The target is an ATP-cone domain-containing protein from a Rhodobiaceae bacterium, or possibly one domain of it. The site spans two helical stretches and the loop and strand between them.

Target sequence: MMVVKKNGRKSPFDREKLSKSIYIALKKRPIDTDTVEKFITNISRSLEELGQSEIASNTIGTMVMDGLKDLDPVAYVRFASVYRNFREEKDFIQFVDKIDVFKKR

Starting nanobody: EVQLVESGGGLVQTGDSLRLSCAASGSTGRIYIAAWFRQAPGKQRELVARVEDSGSINYADFAKVRFTISRDTAKQTVYLQMSSLRPEDTAVYYCAVIIRIDAYWGQGTQVTVSS

Structure prediction before any mutation:
Amino acid sequence: MMVVKKNGRKSPFDREKLSKSIYIALKKRPIDTDTVEKFITNISRSLEELGQSEIASNTIGTMVMDGLKDLDPVAYVRFASVYRNFREEKDFIQFVDKIDVFKKR
Amino acid sequence: EVQLVESGGGLVQTGDSLRLSCAASGSTGRIYIAAWFRQAPGKQRELVARVEDSGSINYADFAKVRFTISRDTAKQTVYLQMSSLRPEDTAVYYCAVIIRIDAYWGQGTQVTVSS
Repeated sequence: MMVVKKNGRKSPFDREKLSKSIYIALKKRPIDTDTVEKFITNISRSLEELGQSEIASNTIGTMVMDGLKDLDPVAYVRFASVYRNFREEKDFIQFVDKIDVFKKR
Repeated sequence: EVQLVESGGGLVQTGDSLRLSCAASGSTGRIYIAAWFRQAPGKQRELVARVEDSGSINYADFAKVRFTISRDTAKQTVYLQMSSLRPEDTAVYYCAVIIRIDAYWGQGTQVTVSS
């Protein structure tokens, strides 16, 4: 499955990168590993079931944000603040790669 | 909790049109991907059309000209407009959606096109 960026560039879906991004957002949050792994697995499985060859990076990003809202509101706020600043111009994968630059505290 | 209710299938003649509907109920979540699949007897299930929340749409080659996928977000409903139907379009048509982070499938609706 390929992820399509807003500029048209395509890259393979990278489950490891998605996983790293979610763990970074949940760093020091009181969420057990099994819950985090199920969250990641559900996203990946759902996309594989309905995502044939291509999916937009923004679709993945908004799915993750809505899922984080249910999982941990603190992690959601962190992602939402940074994601909204970049969502129109950048794909989710690029956004997640840069999330550590916004850790001020 | 989430239920998909498909409707609009039936028996029609070659050249007819049908509009399939798929209503999602029991969910307050946003539909991120909606798709129609079909499966004819003895064949593998195949994608017909898919629409993403971003507005991106993908069609199978056989569907590009004759079929149109659309959605009504206020009603949480997905449509497949099928025109110029042919006997080879005879299949069970399935609706599938991603809501939040989970995929859901309908029970299927039969479309039969007679010559």

The structures here are predictions, and every verdict on binding is computed from them rather than measured. Numbering runs sequentially along each chain, not by an antibody scheme. Each variant is compared with the parent, the best design so far, and its edits carry forward only where stated.

## Variant 1: E52D

Problem: Binder Glu52, in CDR2, lies against target Ile55 and hydrogen-bonds to Thr59 and the Ala56 backbone. Which is predicted to bind more tightly, the E52D variant or the parent?

Solution: The parent. Asp52 only grazes target Ala56 and Thr59, although binder Asp53 gains a hydrogen bond to Thr59. The shorter side chain probably lacks the necessary reach.

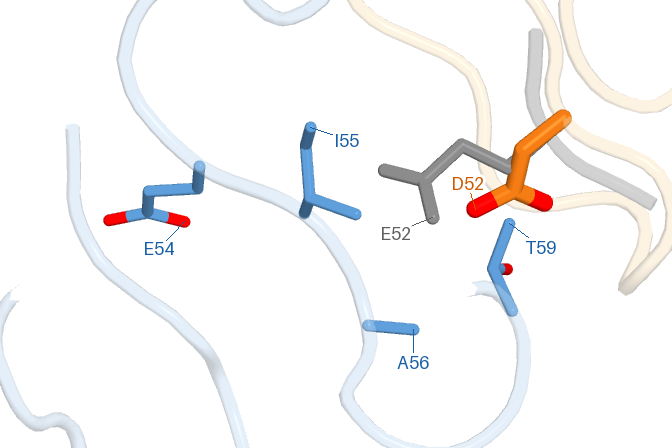
E52D beside target Ile55, Ala56 and Thr59, with the old side chain gray, the new one orange and target residues blue. Here and below, any dashes link polar atoms that lie close in one sampled model; the description keeps to bonds found in a majority of the models.

## Variant 2: I33V and I101F

Problem: Binder Ile33 touches target Leu50 and Ile55. Binder Ile101 touches target Phe39, Asn42 and Ile43, and its backbone bonds to Ser46. Statement: I33V with I101F would impair predicted recognition. True?

Solution: Not true; predicted recognition stays about steady. Val33 loses target Ile55, while Phe101 adds target Met63 and Gly67 but loses the Ser46 bond. Gains and losses, here and elsewhere, may cancel.

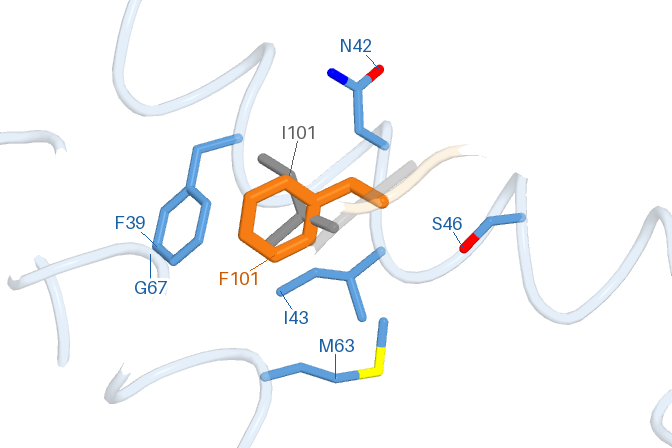
I101F beside target Phe39, Asn42, Ile43, Met63 and Gly67.

## Variant 3: D102N

Problem: Binder Asp102, in CDR3, only brushes target Asn42 and Ser46. Would D102N be expected to raise or lower binding?

Solution: Raise it, most likely, and D102N joins the parent. Asn102 hydrogen-bonds to target Asn42, plausibly because an amide can donate as well as accept. Binder Phe37 and Ile101 also gain contact with target Leu50 and Met63, respectively.

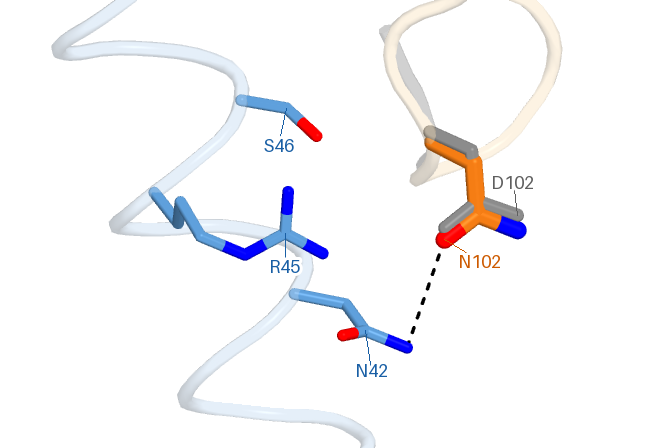
D102N beside target Asn42, Arg45 and Ser46.

## Variant 4: Y32E

Problem: Binder Tyr32, in CDR1, rests on target Thr59, Thr62, Met63 and Asp66, hydrogen-bonding to the last. Is the Y32E variant predicted to bind less well than the parent?

Solution: Yes, far less well, and no reliable complex emerges. Glutamate removes the ring and probably puts a repelling charge beside target Asp66.

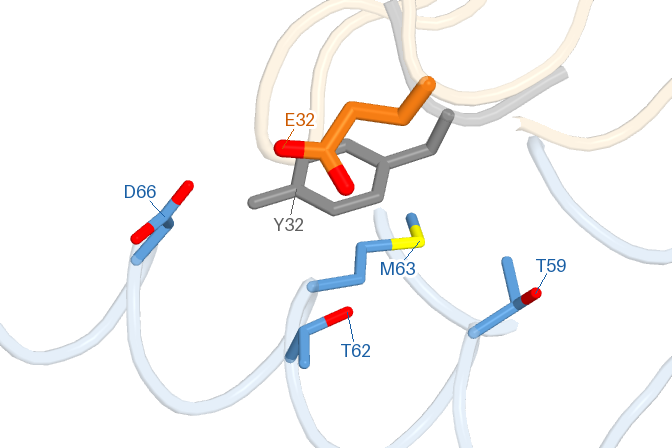
Y32E laid onto the parent's pose, near target Thr59, Thr62, Met63 and Asp66.

## Variant 5: I101R

Problem: Binder Ile101 nestles among target Phe39, Asn42, Ile43 and Met63. Claim: I101R makes a better predicted binder. Agree or disagree?

Solution: Disagree; predicted binding is far worse, and the nanobody's placement is uncertain. This largely hydrophobic patch likely cannot accommodate a long, charged side chain.

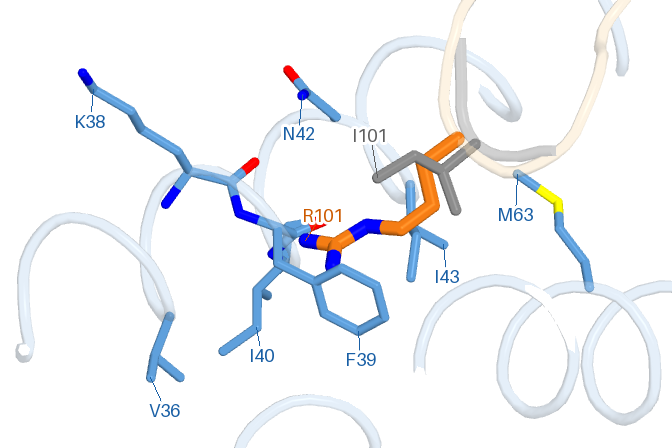
I101R laid onto the parent's pose, near target Phe39, Asn42, Ile43 and Met63.

## Variant 6: I98F and R100N

Problem: Binder Ile98 sits against target Ser46, Leu47, Leu50 and Met63, while binder Arg100 forms a salt bridge with target Asp70. Which is predicted to bind more tightly, the parent or the variant with I98F and R100N?

Solution: The parent, by a wide margin. The variant has no dependable modelled arrangement. Crowding by the ring, loss of the salt bridge, or both could be responsible.

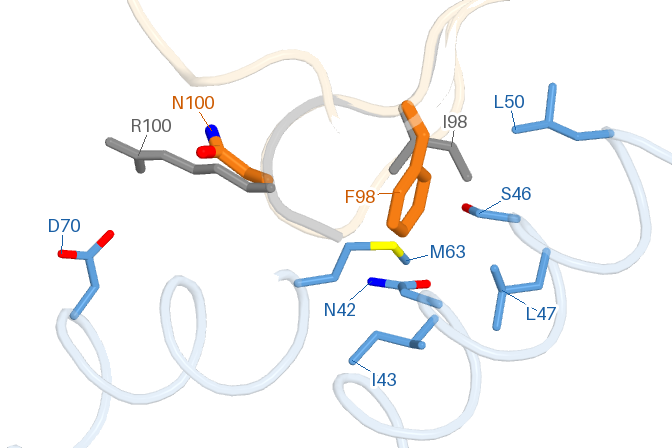
I98F and R100N with target Ser46, Leu47, Leu50, Met63 and Asp70.

## Variant 7: I101N

Problem: Binder Ile101 covers target Phe39, Asn42, Ile43 and Met63. Statement: I101N would impair predicted recognition. True?

Solution: True, predicted recognition suffers. Asn101 keeps target Asn42, Ile43 and the backbone bond to Ser46, but loses Phe39 and Met63. A polar amide seems a poor partner for these oily side chains.

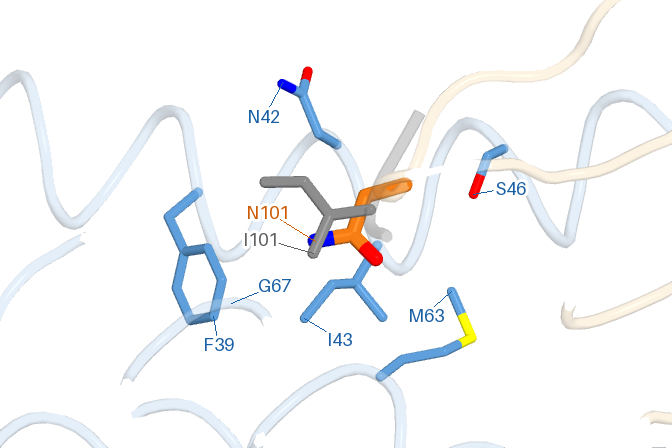
I101N beside target Phe39, Asn42, Ile43, Ser46 and Met63.

## Variant 8: R50Y

Problem: Binder Arg50, in CDR2, hydrogen-bonds to the target backbone at Leu50, Gly51 and Glu54. Would R50Y be expected to raise or lower binding?

Solution: Lower it sharply, most likely. No convincing complex is found. Arginine can donate to several backbone carbonyls at once, a network that tyrosine's single hydroxyl probably cannot replace.

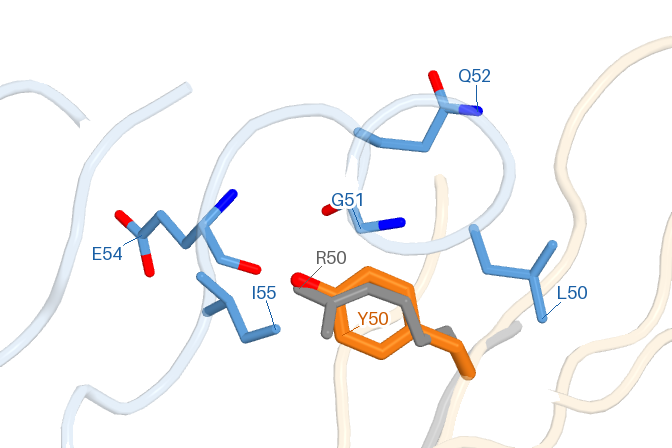
R50Y laid onto the parent's pose, near target Leu50, Gly51 and Glu54.

## Variant 9: S54D

Problem: Binder Ser54 makes only glancing contact with target Ala56 and Thr59. Is the S54D variant predicted to bind less well than the parent?

Solution: Yes, much less well, with no trustworthy placement. Serine's sparse contacts do not explain this. Another negative charge near binder Glu52 and Asp53 may be costly.

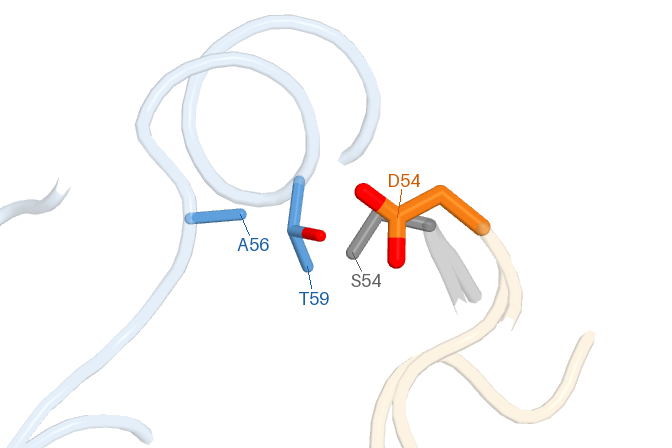
S54D beside target Ala56 and Thr59.

## Variant 10: A96R

Problem: Binder Ala96, in CDR3, touches target Leu50. Claim: A96R makes a better predicted binder. Agree or disagree?

Solution: Disagree; modelled binding is far worse, and the docking is unresolved. There is probably too little room for a large, charged residue against the target's leucine.

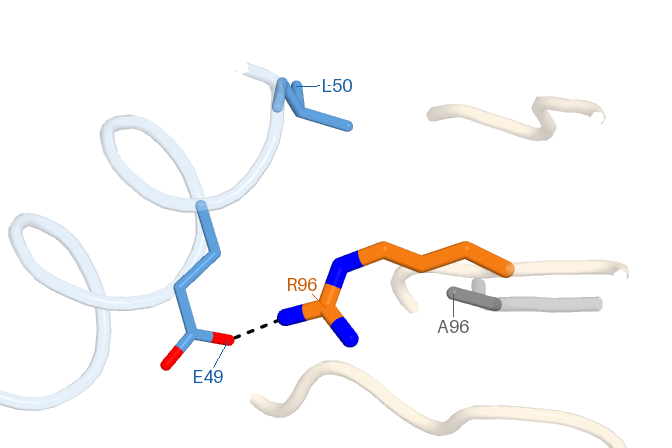
A96R beside target Glu49 and Leu50.

## Variant 11: E52Y and S54W

Problem: Binder Glu52 bonds to target Ala56 and Thr59, which binder Ser54 only skims. Which is predicted to bind more tightly, the parent or the variant with E52Y and S54W?

Solution: The parent. Tyr52 still touches target Ile55 and now bonds to the target's Glu54 backbone, while Trp54 leans on target Ala56 and Thr59. These contacts may not repay glutamate's lost bonds, though neither edit is isolated.

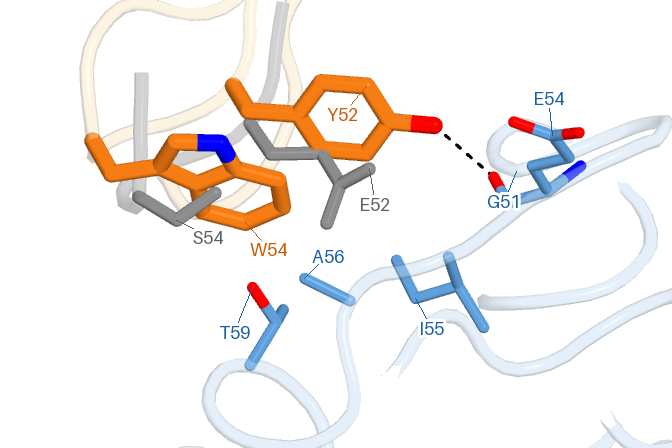
E52Y and S54W with target Glu54, Ile55, Ala56 and Thr59.

## Variant 12: I98Y

Problem: Binder Ile98 fits among target Ser46, Leu47, Leu50 and Met63. Statement: I98Y would impair predicted recognition. True?

Solution: True, and severely; no credible complex is predicted. Together with variant 6, this suggests that the space between the helices suits a branched aliphatic side chain better than an aromatic ring.

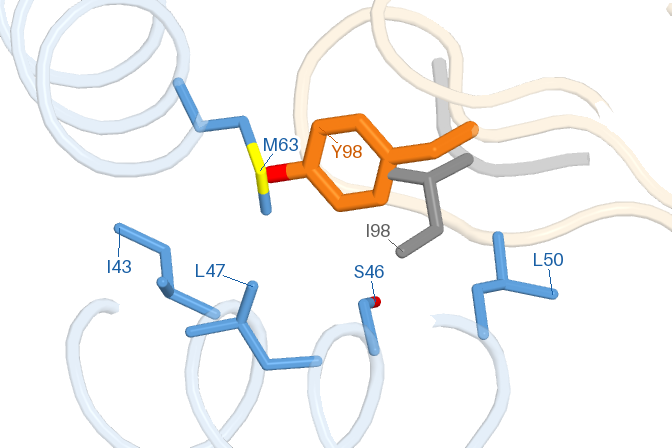
I98Y beside target Ser46, Leu47, Leu50 and Met63.

## Variant 13: R30S

Problem: Binder Arg30, in CDR1, just reaches target Asp66. Would R30S be expected to raise or lower binding?

Solution: Lower it, most likely. Ser30 has no consistent target contact, and some packing elsewhere is lost. Opposite charges attract at a distance, so arginine may contribute more than its light touch suggests.

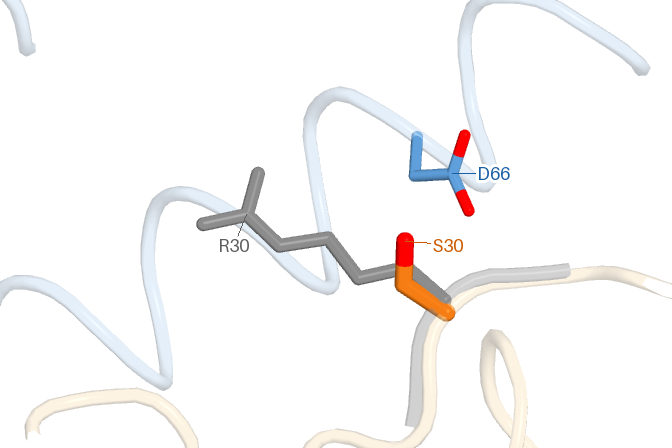
R30S near target Asp66.

## Variant 14: R50Y and D53E

Problem: Binder Arg50 bonds to the target backbone around Gly51, whereas binder Asp53 has no lasting target contact. Is the variant with R50Y and D53E predicted to bind less well than the parent?

Solution: Yes, far less well, and its position is uncertain. R50Y alone does the same, so losing arginine's bonds is probably enough, and D53E offers no rescue.

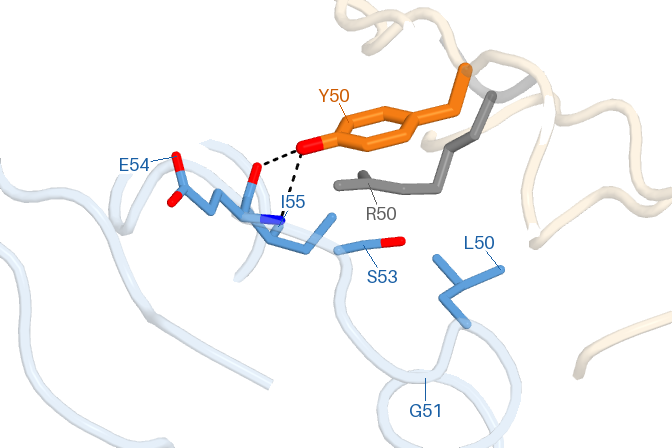
R50Y beside target Leu50, Gly51, Glu54 and Ile55.

## Variant 15: S54Y and R100F

Problem: Binder Ser54 grazes target Ala56 and Thr59, and binder Arg100 pairs with target Asp70. Claim: S54Y with R100F makes a better predicted binder. Agree or disagree?

Solution: Disagree; it is predicted to be about equal. Tyr54 lies along target Asn58, Thr59 and Thr62, hydrogen-bonding to the last, and Phe100 meets target Gly67 and Asp70. The new contacts may offset the lost salt bridge.

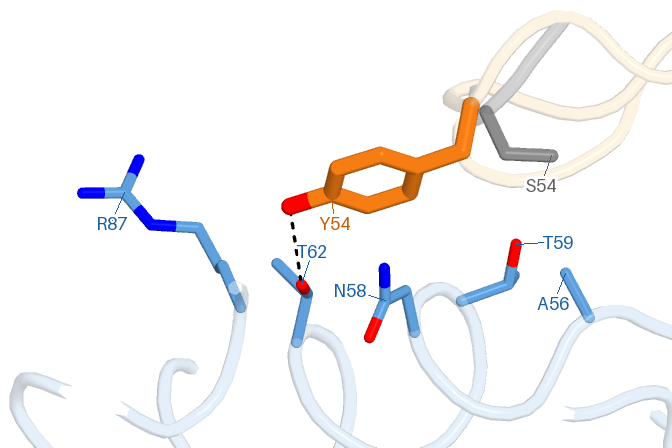
S54Y beside target Asn58, Thr59 and Thr62.

## Variant 16: D53I and R100K

Problem: Binder Asp53 lacks a regular target partner, while binder Arg100 bridges to target Asp70. Which is predicted to bind more tightly, the parent or the variant with D53I and R100K?

Solution: The variant, so both edits join D102N in the parent. Lys100 keeps the salt bridge, and Ile53 brushes target Thr59. These contacts explain little. Removing a negative charge may help, but neither edit can take sole credit.

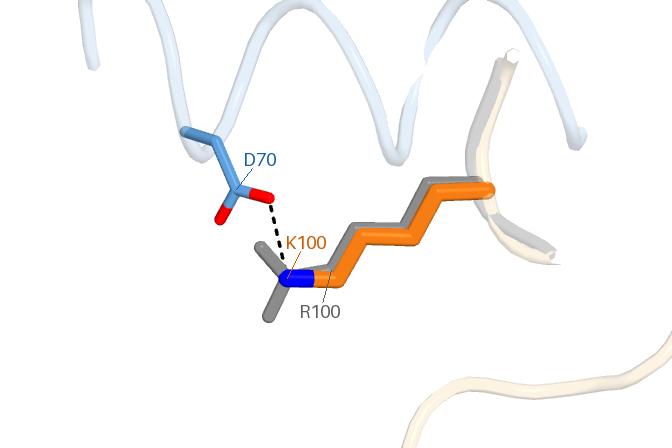
R100K beside target Asp70.

## Variant 17: A96G

Problem: The methyl group of binder Ala96 meets target Leu50. Statement: A96G would impair predicted recognition. True?

Solution: Not true; predicted recognition holds about steady, and the parent keeps alanine. Gly96 scarcely reaches target Leu50. Given A96R, staying small seems to matter more than this contact.

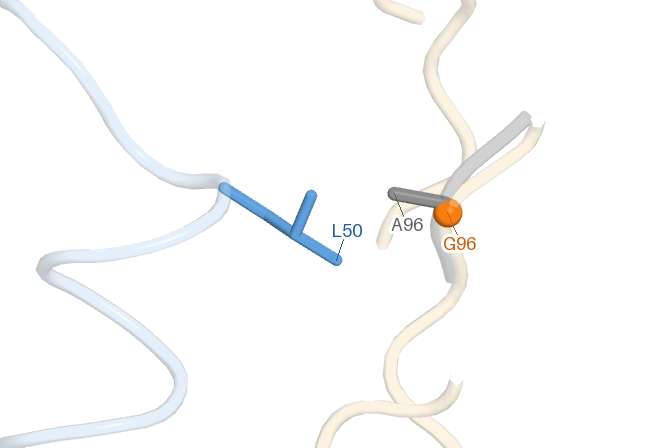
A96G beside target Leu50.

## Variant 18: E52D and S54L

Problem: Binder Glu52 touches target Ile55 and bonds to Ala56 and Thr59, while binder Ser54 skims that threonine. Would E52D with S54L be expected to raise or lower binding?

Solution: Lower it greatly, most likely. Both new residues only graze target Ala56 and Thr59. Aspartate again seems too short, and the steeper drop than in variant 1 could reflect leucine or the changed parent.

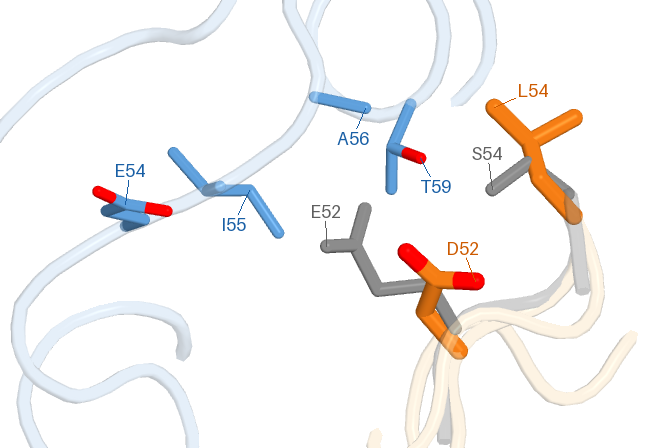
E52D and S54L with target Ile55, Ala56 and Thr59.

## Variant 19: Y32H

Problem: Binder Tyr32 covers target Thr59, Thr62, Met63 and Asp66, bonding to Asp66 and the Thr62 backbone. Is the Y32H variant predicted to bind less well than the parent?

Solution: No, it is predicted to bind far better, and Y32H is kept. His32 hydrogen-bonds to target Thr62 and Asp66 and still touches Met63. Binder Ile33 and Ile53 now settle against target Thr59. The smaller ring may place its polar atoms better while letting its neighbours close in.

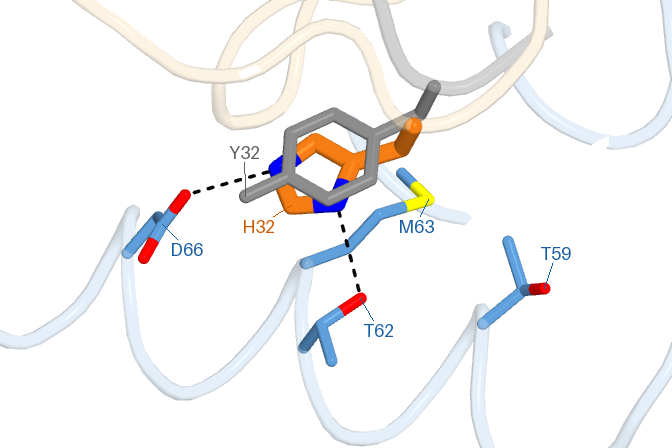
Y32H beside target Thr59, Thr62, Met63 and Asp66.

## What the target wants

The best design carries Y32H, D53I, R100K and D102N. Its interface is confidently modelled, and it is predicted to bind far better than the starting nanobody.

Final sequence: EVQLVESGGGLVQTGDSLRLSCAASGSTGRIHIAAWFRQAPGKQRELVARVEISGSINYADFAKVRFTISRDTAKQTVYLQMSSLRPEDTAVYYCAVIIKINAYWGQGTQVTVSS

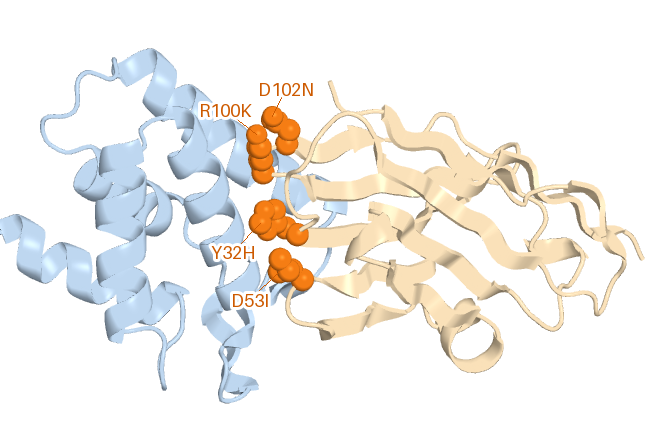
The final complex, with the target pale blue, the binder pale orange and side chains that differ from the start as orange spheres.

The predictions favor a hydrophobic centre supplied by CDR3. Binder Ile98 fits against target Leu47, Leu50 and Met63, a nonpolar residue at binder position 101 covers target Phe39 and Ile43, and binder position 96 stays small.

Around this centre, they favor polar groups with suitable reach. Binder Arg50 and Glu52 bond to the backbone of the target's loop and strand region, binder His32 to target Thr62 and Asp66, and binder Asn102 to target Asn42. Positive residues at binder positions 30 and 100 complement target Asp66 and Asp70, although phenylalanine at 100 is tolerated alongside S54Y.

On the binder, the predictions argue against aromatic rings at 98, polar or charged side chains at 101, and arginine at 96. They also disfavor acidic residues at 32 or 54, shortening Glu52, and giving up the arginine at 30 or 50.